# Designing a minibinder against a FabA-like protein

A phenylalanine on an accessible strand is the landmark of this site, offering a binder both a backbone to pair with and an aromatic ring to lean on. Nearby lie a largely nonpolar helix face and a loop bearing a histidine. The target is a FabA-like protein from Sphaerotilaceae, possibly a single domain of it.

Target sequence: MPTADHTVPVDHPSFAGHFPGHPILPGVVMLAQVSECLLADVQAATLLGDAPRLGAVKFLAPIGPGARLRIGWDCGATRVRFDVTLLDSAGAAERPAVSGHFDARPAPGANDVR

The starting minibinder, 68 residues long: NYEFEEDFSGDGEPSEEIIKKAEKAFEEFKKKNPGKSPQLYSFAYQIIIKALKKGLKPESEKFKIYVQ

Modelled complex:
């Protein structure tokens, strides 16, 4: 199962005002990072296209400044499942943070602007 | 962490009422997040729709955690 590690910058701009005294990475920002990792993988990118459609997501734990994450994904026939795991200081899995899937691009039908 | 746990798995076409509320919430998101990527805006809209369909109010703390 392919994975990519990511460290959230301690000074990530999305923490400003979100929230004072309790910095939490917004869920949509984490999804954008997950999408970026998946689109760098040829198999996943082929399934998802250049504009991944979110099928489902569960936000399981807050992600704070400096968080060390492991993003994992699994390409199926109709979806790419993903998970984001918080890592401890030794790089071991500590806690699940996000799980979900993106839906595979629908079959190209008529260039579908119609 | 049961306090933070939130599941956005709703599917199906949103109602006209949901679409109208989502467009309002999305405009507020864009005002607070100028110059962000089209991909971020796409996910924001998608999450807003799912959150509204499950009954989260735009002013709620839970809504703001994911889409602020």
């Amino acid at each position: 199962m392919p994975t990519a590690d990511h460290t959230v910058p301690v000074d990530h701009p999305s923490f400003a005002g979100h929230f004072p005294g309790h910095p939490i990475l917004p869920g949509v920002v984490m999804l954008a990072q997950v999408s970026e990792c998946l689109l760098a993988d040829v198999q996943a990118a082929t399934l998802l296209g250049d504009a991944p459609r979110l099928g489902a997501v569960k936000f399981l734990a807050p992600i704070g400044p400096g968080a060390r994450l492991r993003i994992g994904w699994d390409c199926g026939a109709t979806r790419v499942r993903f998970d984001v795991t918080l890592l401890d200081s030794a790089g071991a899995a500590e806690r699940p943070a996000v799980s979900g899937h993106f839906d595979a691009r629908p079959a190209p039908g008529a260039n579908d602007v119609r | 962490n049961y306090e933070f746990e939130e599941d956005f798995s709703g599917d199906g076409e949103p109602s006209e009422e949901i679409i109208k509320k989502a467009e309002k919430a999305f405009e507020e998101f864009k005002k607070k997040n100028p110059g962000k990527s089209p991909q971020l805006y796409s996910f924001a809209y998608q999450i807003i729709i799912k959150a509204l369909k499950k009954g989260l109010k735009p002013e709620s703390e839970k809504f703001k955690i994911y889409v602020q």

All structures here are computer models, and the effects on binding are predicted from them rather than measured.

At the start, the binder's short strand pairs with target V57 and F59, its second helix crosses the target's helix face, and its third helix meets target H18 and F19. Each step mutates the parent, the best design so far. Mutations always refer to the binder.

## The second helix and its flanks

Q: In step 1, what does F43K+I65F do?

A: The modelled interaction gets weaker. F43, on the second helix, rests against target L31, A32, S35 and F102. Lysine keeps only A32 and hydrogen-bonds to the target's P52 backbone. On the third helix, F65 trades target F19 for I24, G27 and F59, and the pose shifts. A charge probably suits the greasy patch poorly, though neither mutation is isolated.

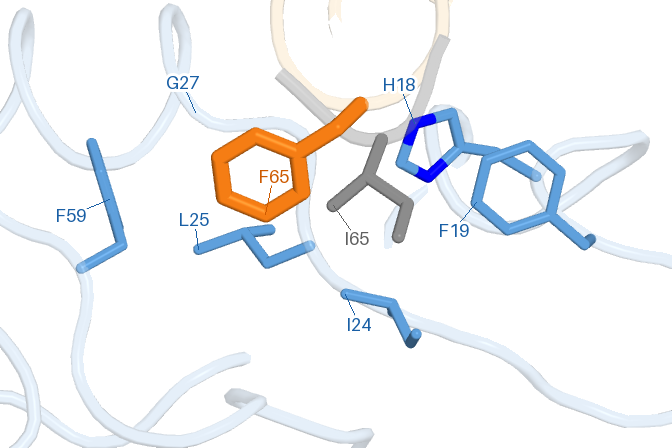
I65F beside target H18, F19, I24, G27 and F59, with the old side chain gray, the new one orange and the target blue. In every panel, a dashed line is a polar contact in that particular model; some don't hold up in repeat predictions, and the text doesn't count them.

Q: How does F4L+E5M+K50I fare in step 2?

A: It is inferior by the score. Loop residues 4 and 5 give up their hold on target F59 through P62. On the second helix, I50 merely grazes target L54 and cannot make lysine's hydrogen bond to the G55 backbone. The strand pairing also comes undone, so these nonpolar replacements seem to sacrifice specific contacts for little return.

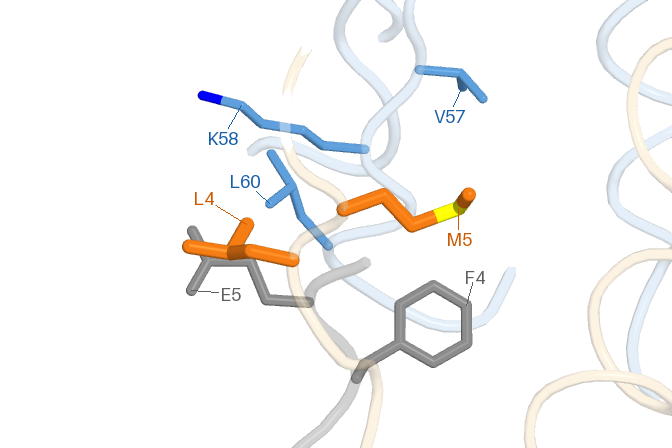
F4L+E5M near target V57, K58 and L60.

Q: Step 3 makes L40F alone. What follows?

A: The predicted interaction weakens. L40, on the second helix, touches target V28 and V29, whereas phenylalanine lies against A32 and E36. The pose shifts, and binder E6 loses its backbone bond to target F59. The ring may be too bulky for leucine's place.

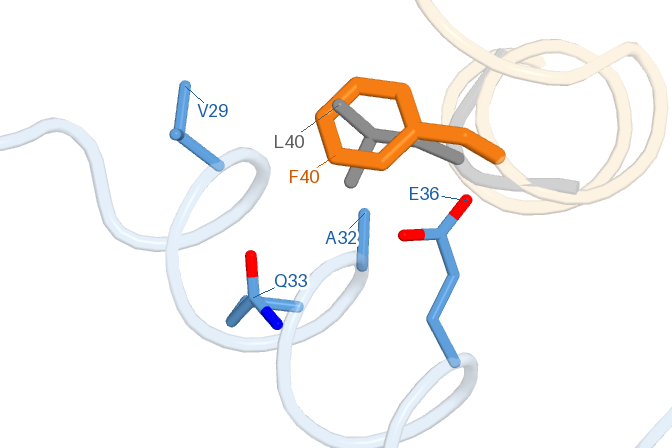
L40F with target V29, A32, Q33 and E36.

Q: What about L40A+A44L+Y66P in step 4?

A: This variant scores below the parent and cannot be placed reliably, so any explanation is tentative. Alanine shortens the side chain that reached target V28 and V29, while leucine adds bulk on the same helix close to V28. Proline may distort the third helix, where Y66 bonds to the target's G27 and V28 backbone and touches F59.

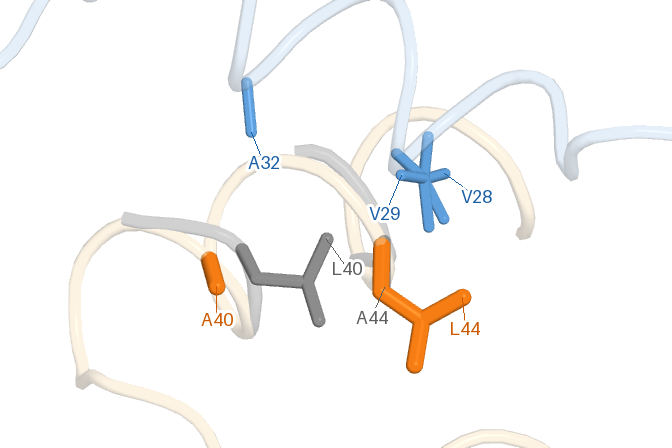
L40A+A44L near target V28, V29 and A32.

## The strand pairing

Q: Where does F8I+A44L lead in step 5?

A: To a far weaker modelled interaction, with no dependable pose. In the parent, F8 pairs with the backbone of target V57 and lays its ring against V57 and F59. Isoleucine may cover them less well, but crowding by L44 near target V28 could equally be responsible.

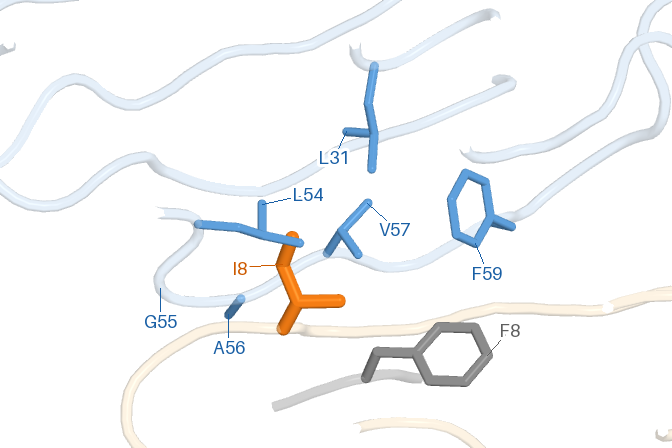
F8I near target L31, L54, V57 and F59.

Q: Step 6 tries F4M+F8L+Y66R. What is the result?

A: It is far inferior by the score, and its position on the target is uncertain. Each mutation removes an aromatic ring that touched target F59. Stripping that cluster is a plausible cause, though the individual costs are unknown.

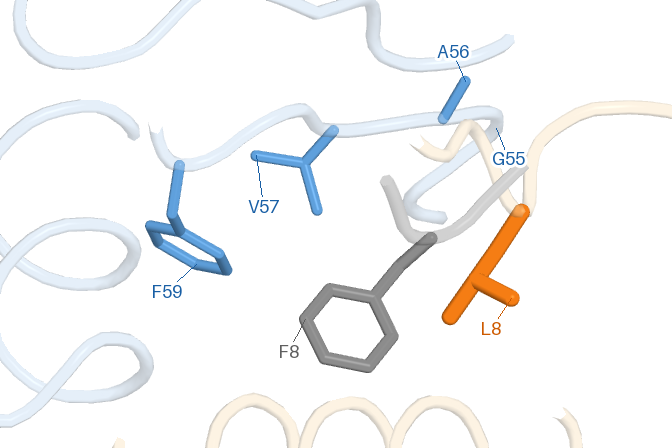
F8L beside target G55, A56, V57 and F59.

Q: What happens with F8E+I65L in step 7?

A: Predicted binding gets weaker. E8 only brushes target G55, losing phenylalanine's contacts with V57 and F59, and E6's strand bond goes too. L65 keeps target F19, adds I24 and moves its backbone bond from H18 to G27. Charge at the nonpolar strand position looks the likelier problem.

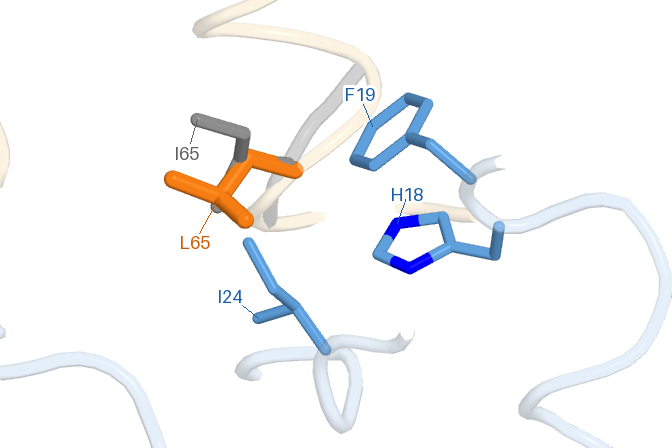
I65L with target H18, F19 and I24.

Q: And D7W+Q46L in step 8?

A: The modelled interaction becomes much weaker, and no trustworthy pose emerges. Strand residue D7 lay against target K58, while Q46 on the second helix hydrogen-bonded to the target's L54 backbone. A leucine side chain cannot make that bond, and tryptophan may be awkwardly large, but their effects cannot be separated.

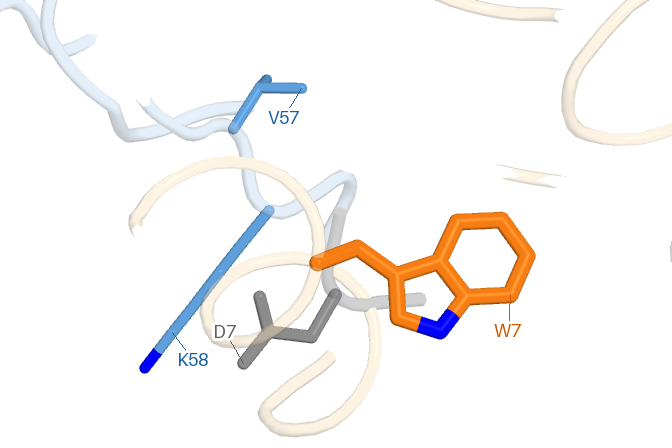
D7W near target V57 and K58.

## The helix face and its surroundings

Q: What does E28K+Q39R bring in step 9?

A: The modelled interaction gets stronger, and this design becomes the parent. Q39, on the second helix, hardly reached target S35 and P52. Arginine forms a salt bridge with target E36, leans on L39 and hydrogen-bonds to the D50 backbone. Its length and charge appear to suit this acidic rim. Binder residue 28, on the first helix, has no lasting target contact in either form, although an indirect contribution remains possible.

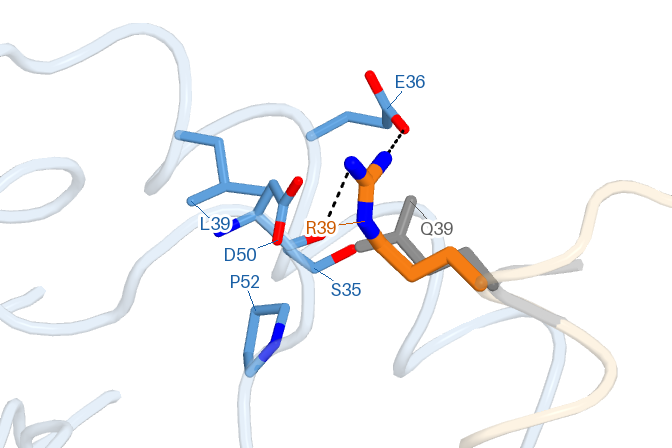
Q39R among target S35, E36, L39, D50 and P52.

Q: Step 10 makes only F43L. How does it compare?

A: It is superior by the score and is carried forward. Leucine keeps target L31, A32 and F102 but releases S35 and P52, and binder R39 now settles against P52. A few contacts elsewhere disappear, including binder L40's with target V29. The smaller side chain may fit the patch better while making room for the arginine.

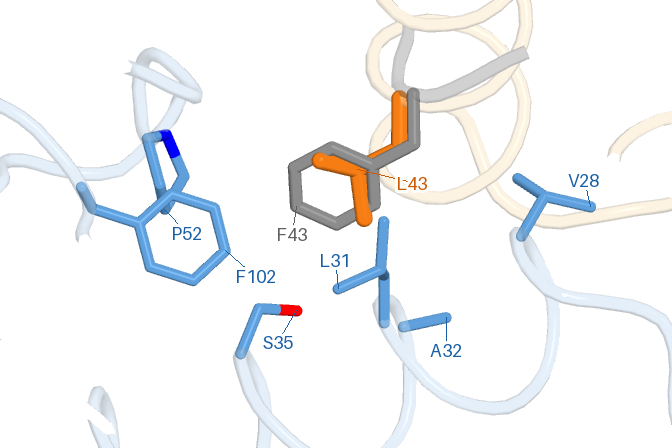
F43L facing target L31, A32, S35, P52 and F102.

Q: What is the effect of F4G+D7Y+I65V in step 11?

A: Predicted binding strengthens, making this the new parent. Y7 touches target A56 as well as K58, plausibly because its ring covers more of the strand. V65 preserves the contact with target F19 and the backbone bond to G27. G4 gives up phenylalanine's contacts with target I24, A61 and P62 and only skims F59, so that loop ring is dispensable here. No single mutation can take the credit.

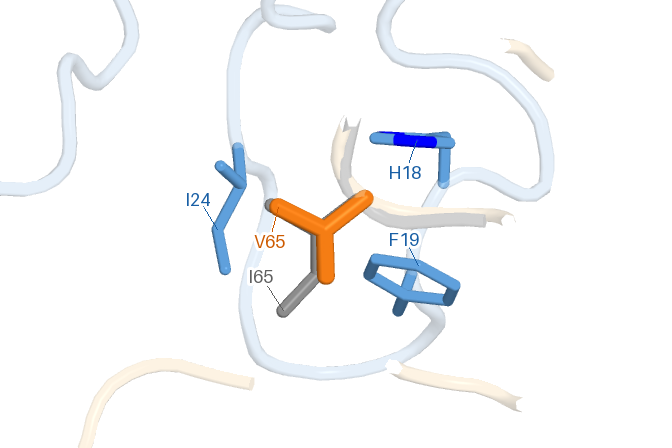
I65V beside target H18, F19 and I24.

Q: Step 12 applies L43F+V65I. What happens?

A: The modelled interaction gets far weaker. F43 regains target S35 and P52, while binder R39 loses P52. I65 keeps valine's contacts and adds a backbone bond to target H18. Binder D11 also comes near target D103, a possible source of repulsion.

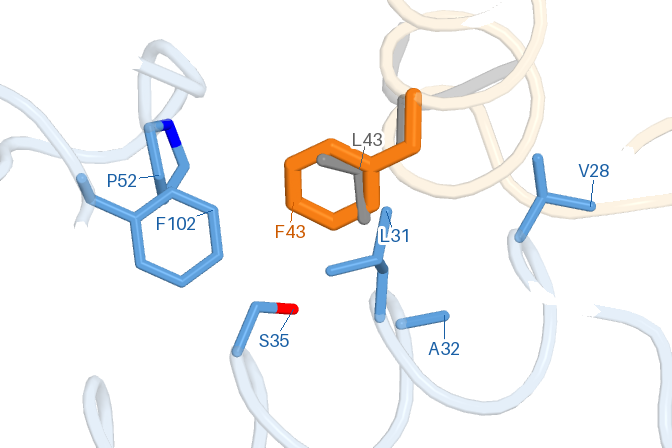
L43F with target L31, A32, S35, P52 and F102.

Q: What does L43F do by itself in step 13?

A: It too is far inferior by the score, so a large loss needs neither V65I nor the pair of nearby aspartates. The ring again takes target P52 as binder R39 lets go. Phenylalanine touches more of the target than leucine does, yet apparently fits less well.

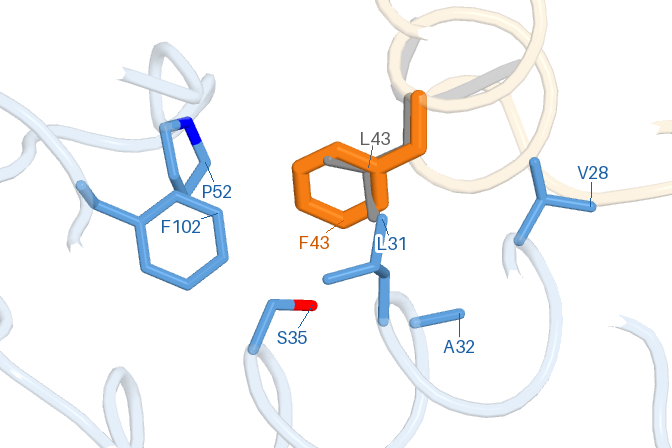
L43F near target V28, L31, S35, P52 and F102.

Q: How does L43F+A44S perform in step 14?

A: Predicted binding falls sharply, and the pose is unresolved. Serine puts a polar group beside target V28, but L43F is costly enough alone that serine's share is unclear.

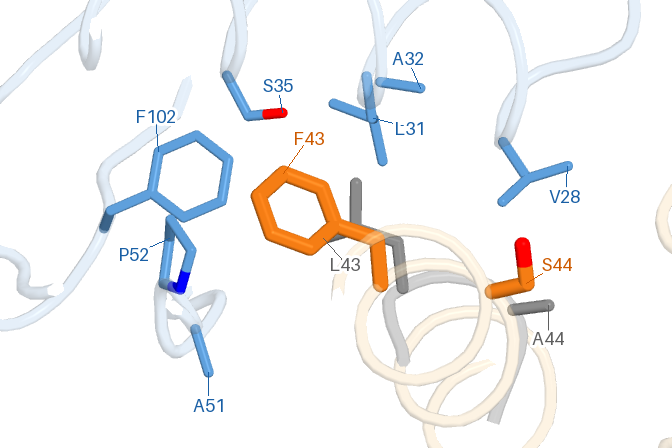
L43F+A44S near target V28, L31, A32, P52 and F102.

## From the N-terminal loop to the acidic rim

Q: Step 15 reverses a charge with E5K. What is the outcome?

A: The modelled interaction weakens. Both side chains rest against target L60, so the contacts do not explain the difference. Lysine may be less welcome near target K58, but that is conjecture.

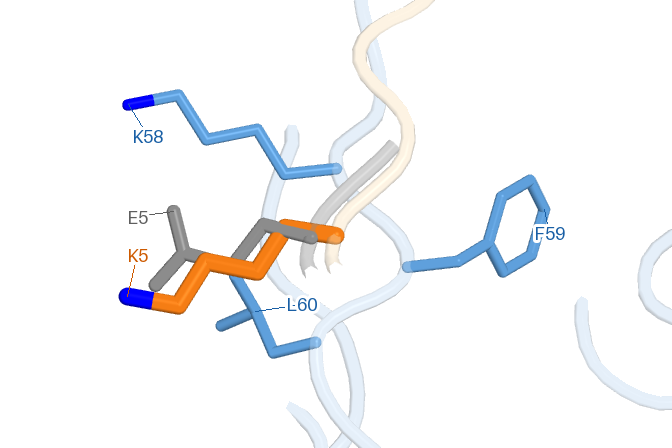
E5K beside target K58, F59 and L60.

Q: What comes of Y7D+L43F+A44S in step 16?

A: The variant scores far below the parent. D7 keeps target K58 but loses A56, F43 spreads onto S35, and S44 still only grazes V28. Binder R39 loses target P52, and binder K50 loses its bond to the L54 backbone. With L43F present, this says little about tyrosine's own worth.

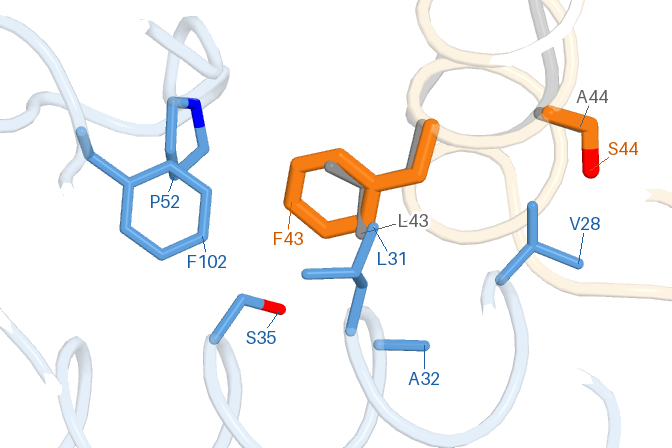
L43F+A44S with target V28, L31, A32, S35 and F102.

Q: Step 17 combines E6F+R39D+L43Y. How does it do?

A: The predicted interaction is much weaker, with no reliable placement. Aspartate replaces arginine's salt bridge with a like charge near target E36, and tyrosine puts a large ring where leucine touched target L31, A32 and F102. Both are plausible liabilities. E6 bonded to target F59 through its backbone, so the effect of changing its side chain is harder to judge.

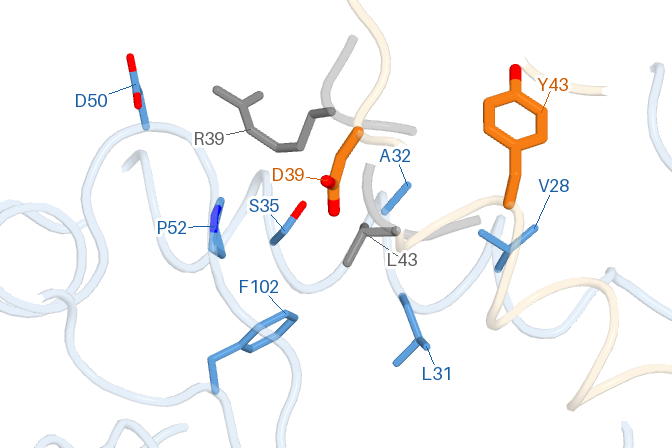
R39D+L43Y near target L31, S35, D50, P52 and F102.

Q: What does A44S do alone in step 18?

A: It is inferior by the score. Serine, like alanine, scarcely meets target V28, but its neighbours rearrange: binder I47 exchanges target L31 and L54 for V28, and binder R39 leaves P52. The hydroxyl may disturb how the helix sits on this nonpolar surface.

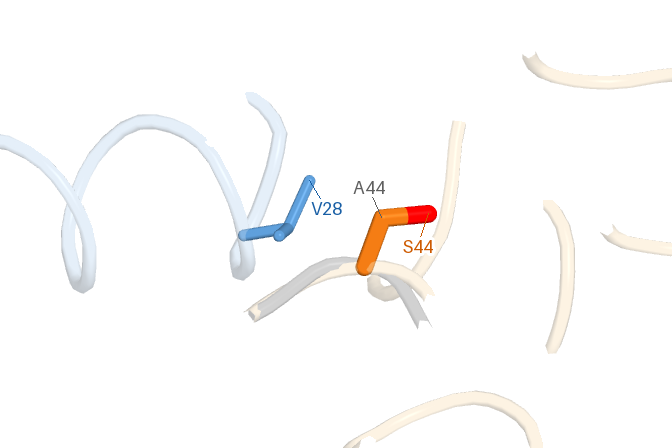
A44S next to target V28.

Q: In step 19, what follows from F29W+R39K+L43M?

A: The modelled interaction gets far weaker, and the binder adopts a different pose. W29, on the first helix, meets target A32 instead of V28. K39 stays near target L39 and P52 but lacks the salt bridge to E36. M43 leaves target L31 and A32 for S35, L38, L39 and P52, keeping F102. Conserving charge and hydrophobicity is evidently not enough to preserve the fit.

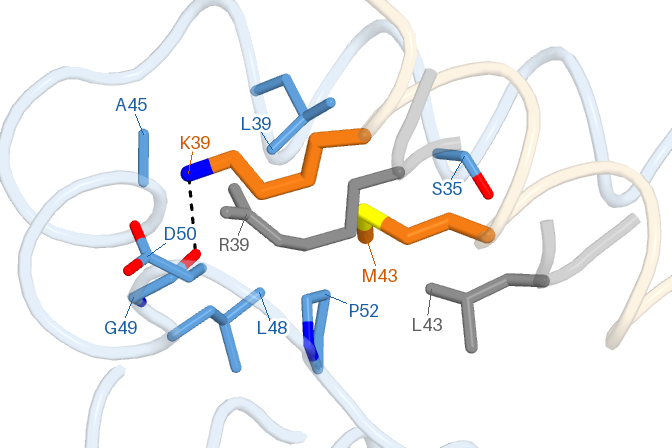
R39K+L43M among target S35, L39, G49, D50 and P52.

## What the site asks of a binder

The best design is the one from step 11, carrying F4G+D7Y+E28K+Q39R+F43L+I65V. It is far superior to the start by the score, and its interface is predicted with confidence.

Final sequence: NYEGEEYFSGDGEPSEEIIKKAEKAFEKFKKKNPGKSPRLYSLAYQIIIKALKKGLKPESEKFKVYVQ

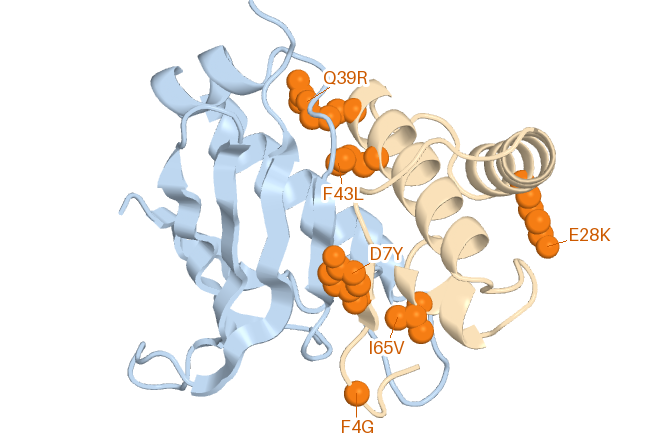
The final complex, with the target pale blue, the binder pale orange and the side chains that differ from the start as orange spheres.

On the second helix, the predictions favor leucine at binder position 43, against target L31, A32 and F102, which is the best-isolated preference. They also favor arginine at 39, reaching target E36 and the D50 backbone, and alanine at 44. The best design retains nonpolar I47 over target L31, L54 and F59, with Q46 and K50 hydrogen-bonding to the target backbone around L54.

Along the strand, the favored arrangement pairs the backbones of binder E6 and F8 with target F59 and V57, with glutamate just before it at position 5. Aromatic Y7 covers target A56 and K58, while F8 and Y66 meet F59. Binder K64 and V65 sit against target F19, with backbone bonds to H18 and G27. Support for most of these side chains comes from combined mutations or retained contacts, so it is less certain.

The predictions disfavor phenylalanine at 40 or 43, serine at 44 and lysine at 5. More tentatively, they argue against acid at 39, charge at 8 or 43, bulk at 44, and nonpolar replacements for the hydrogen-bond donors at 46 and 50.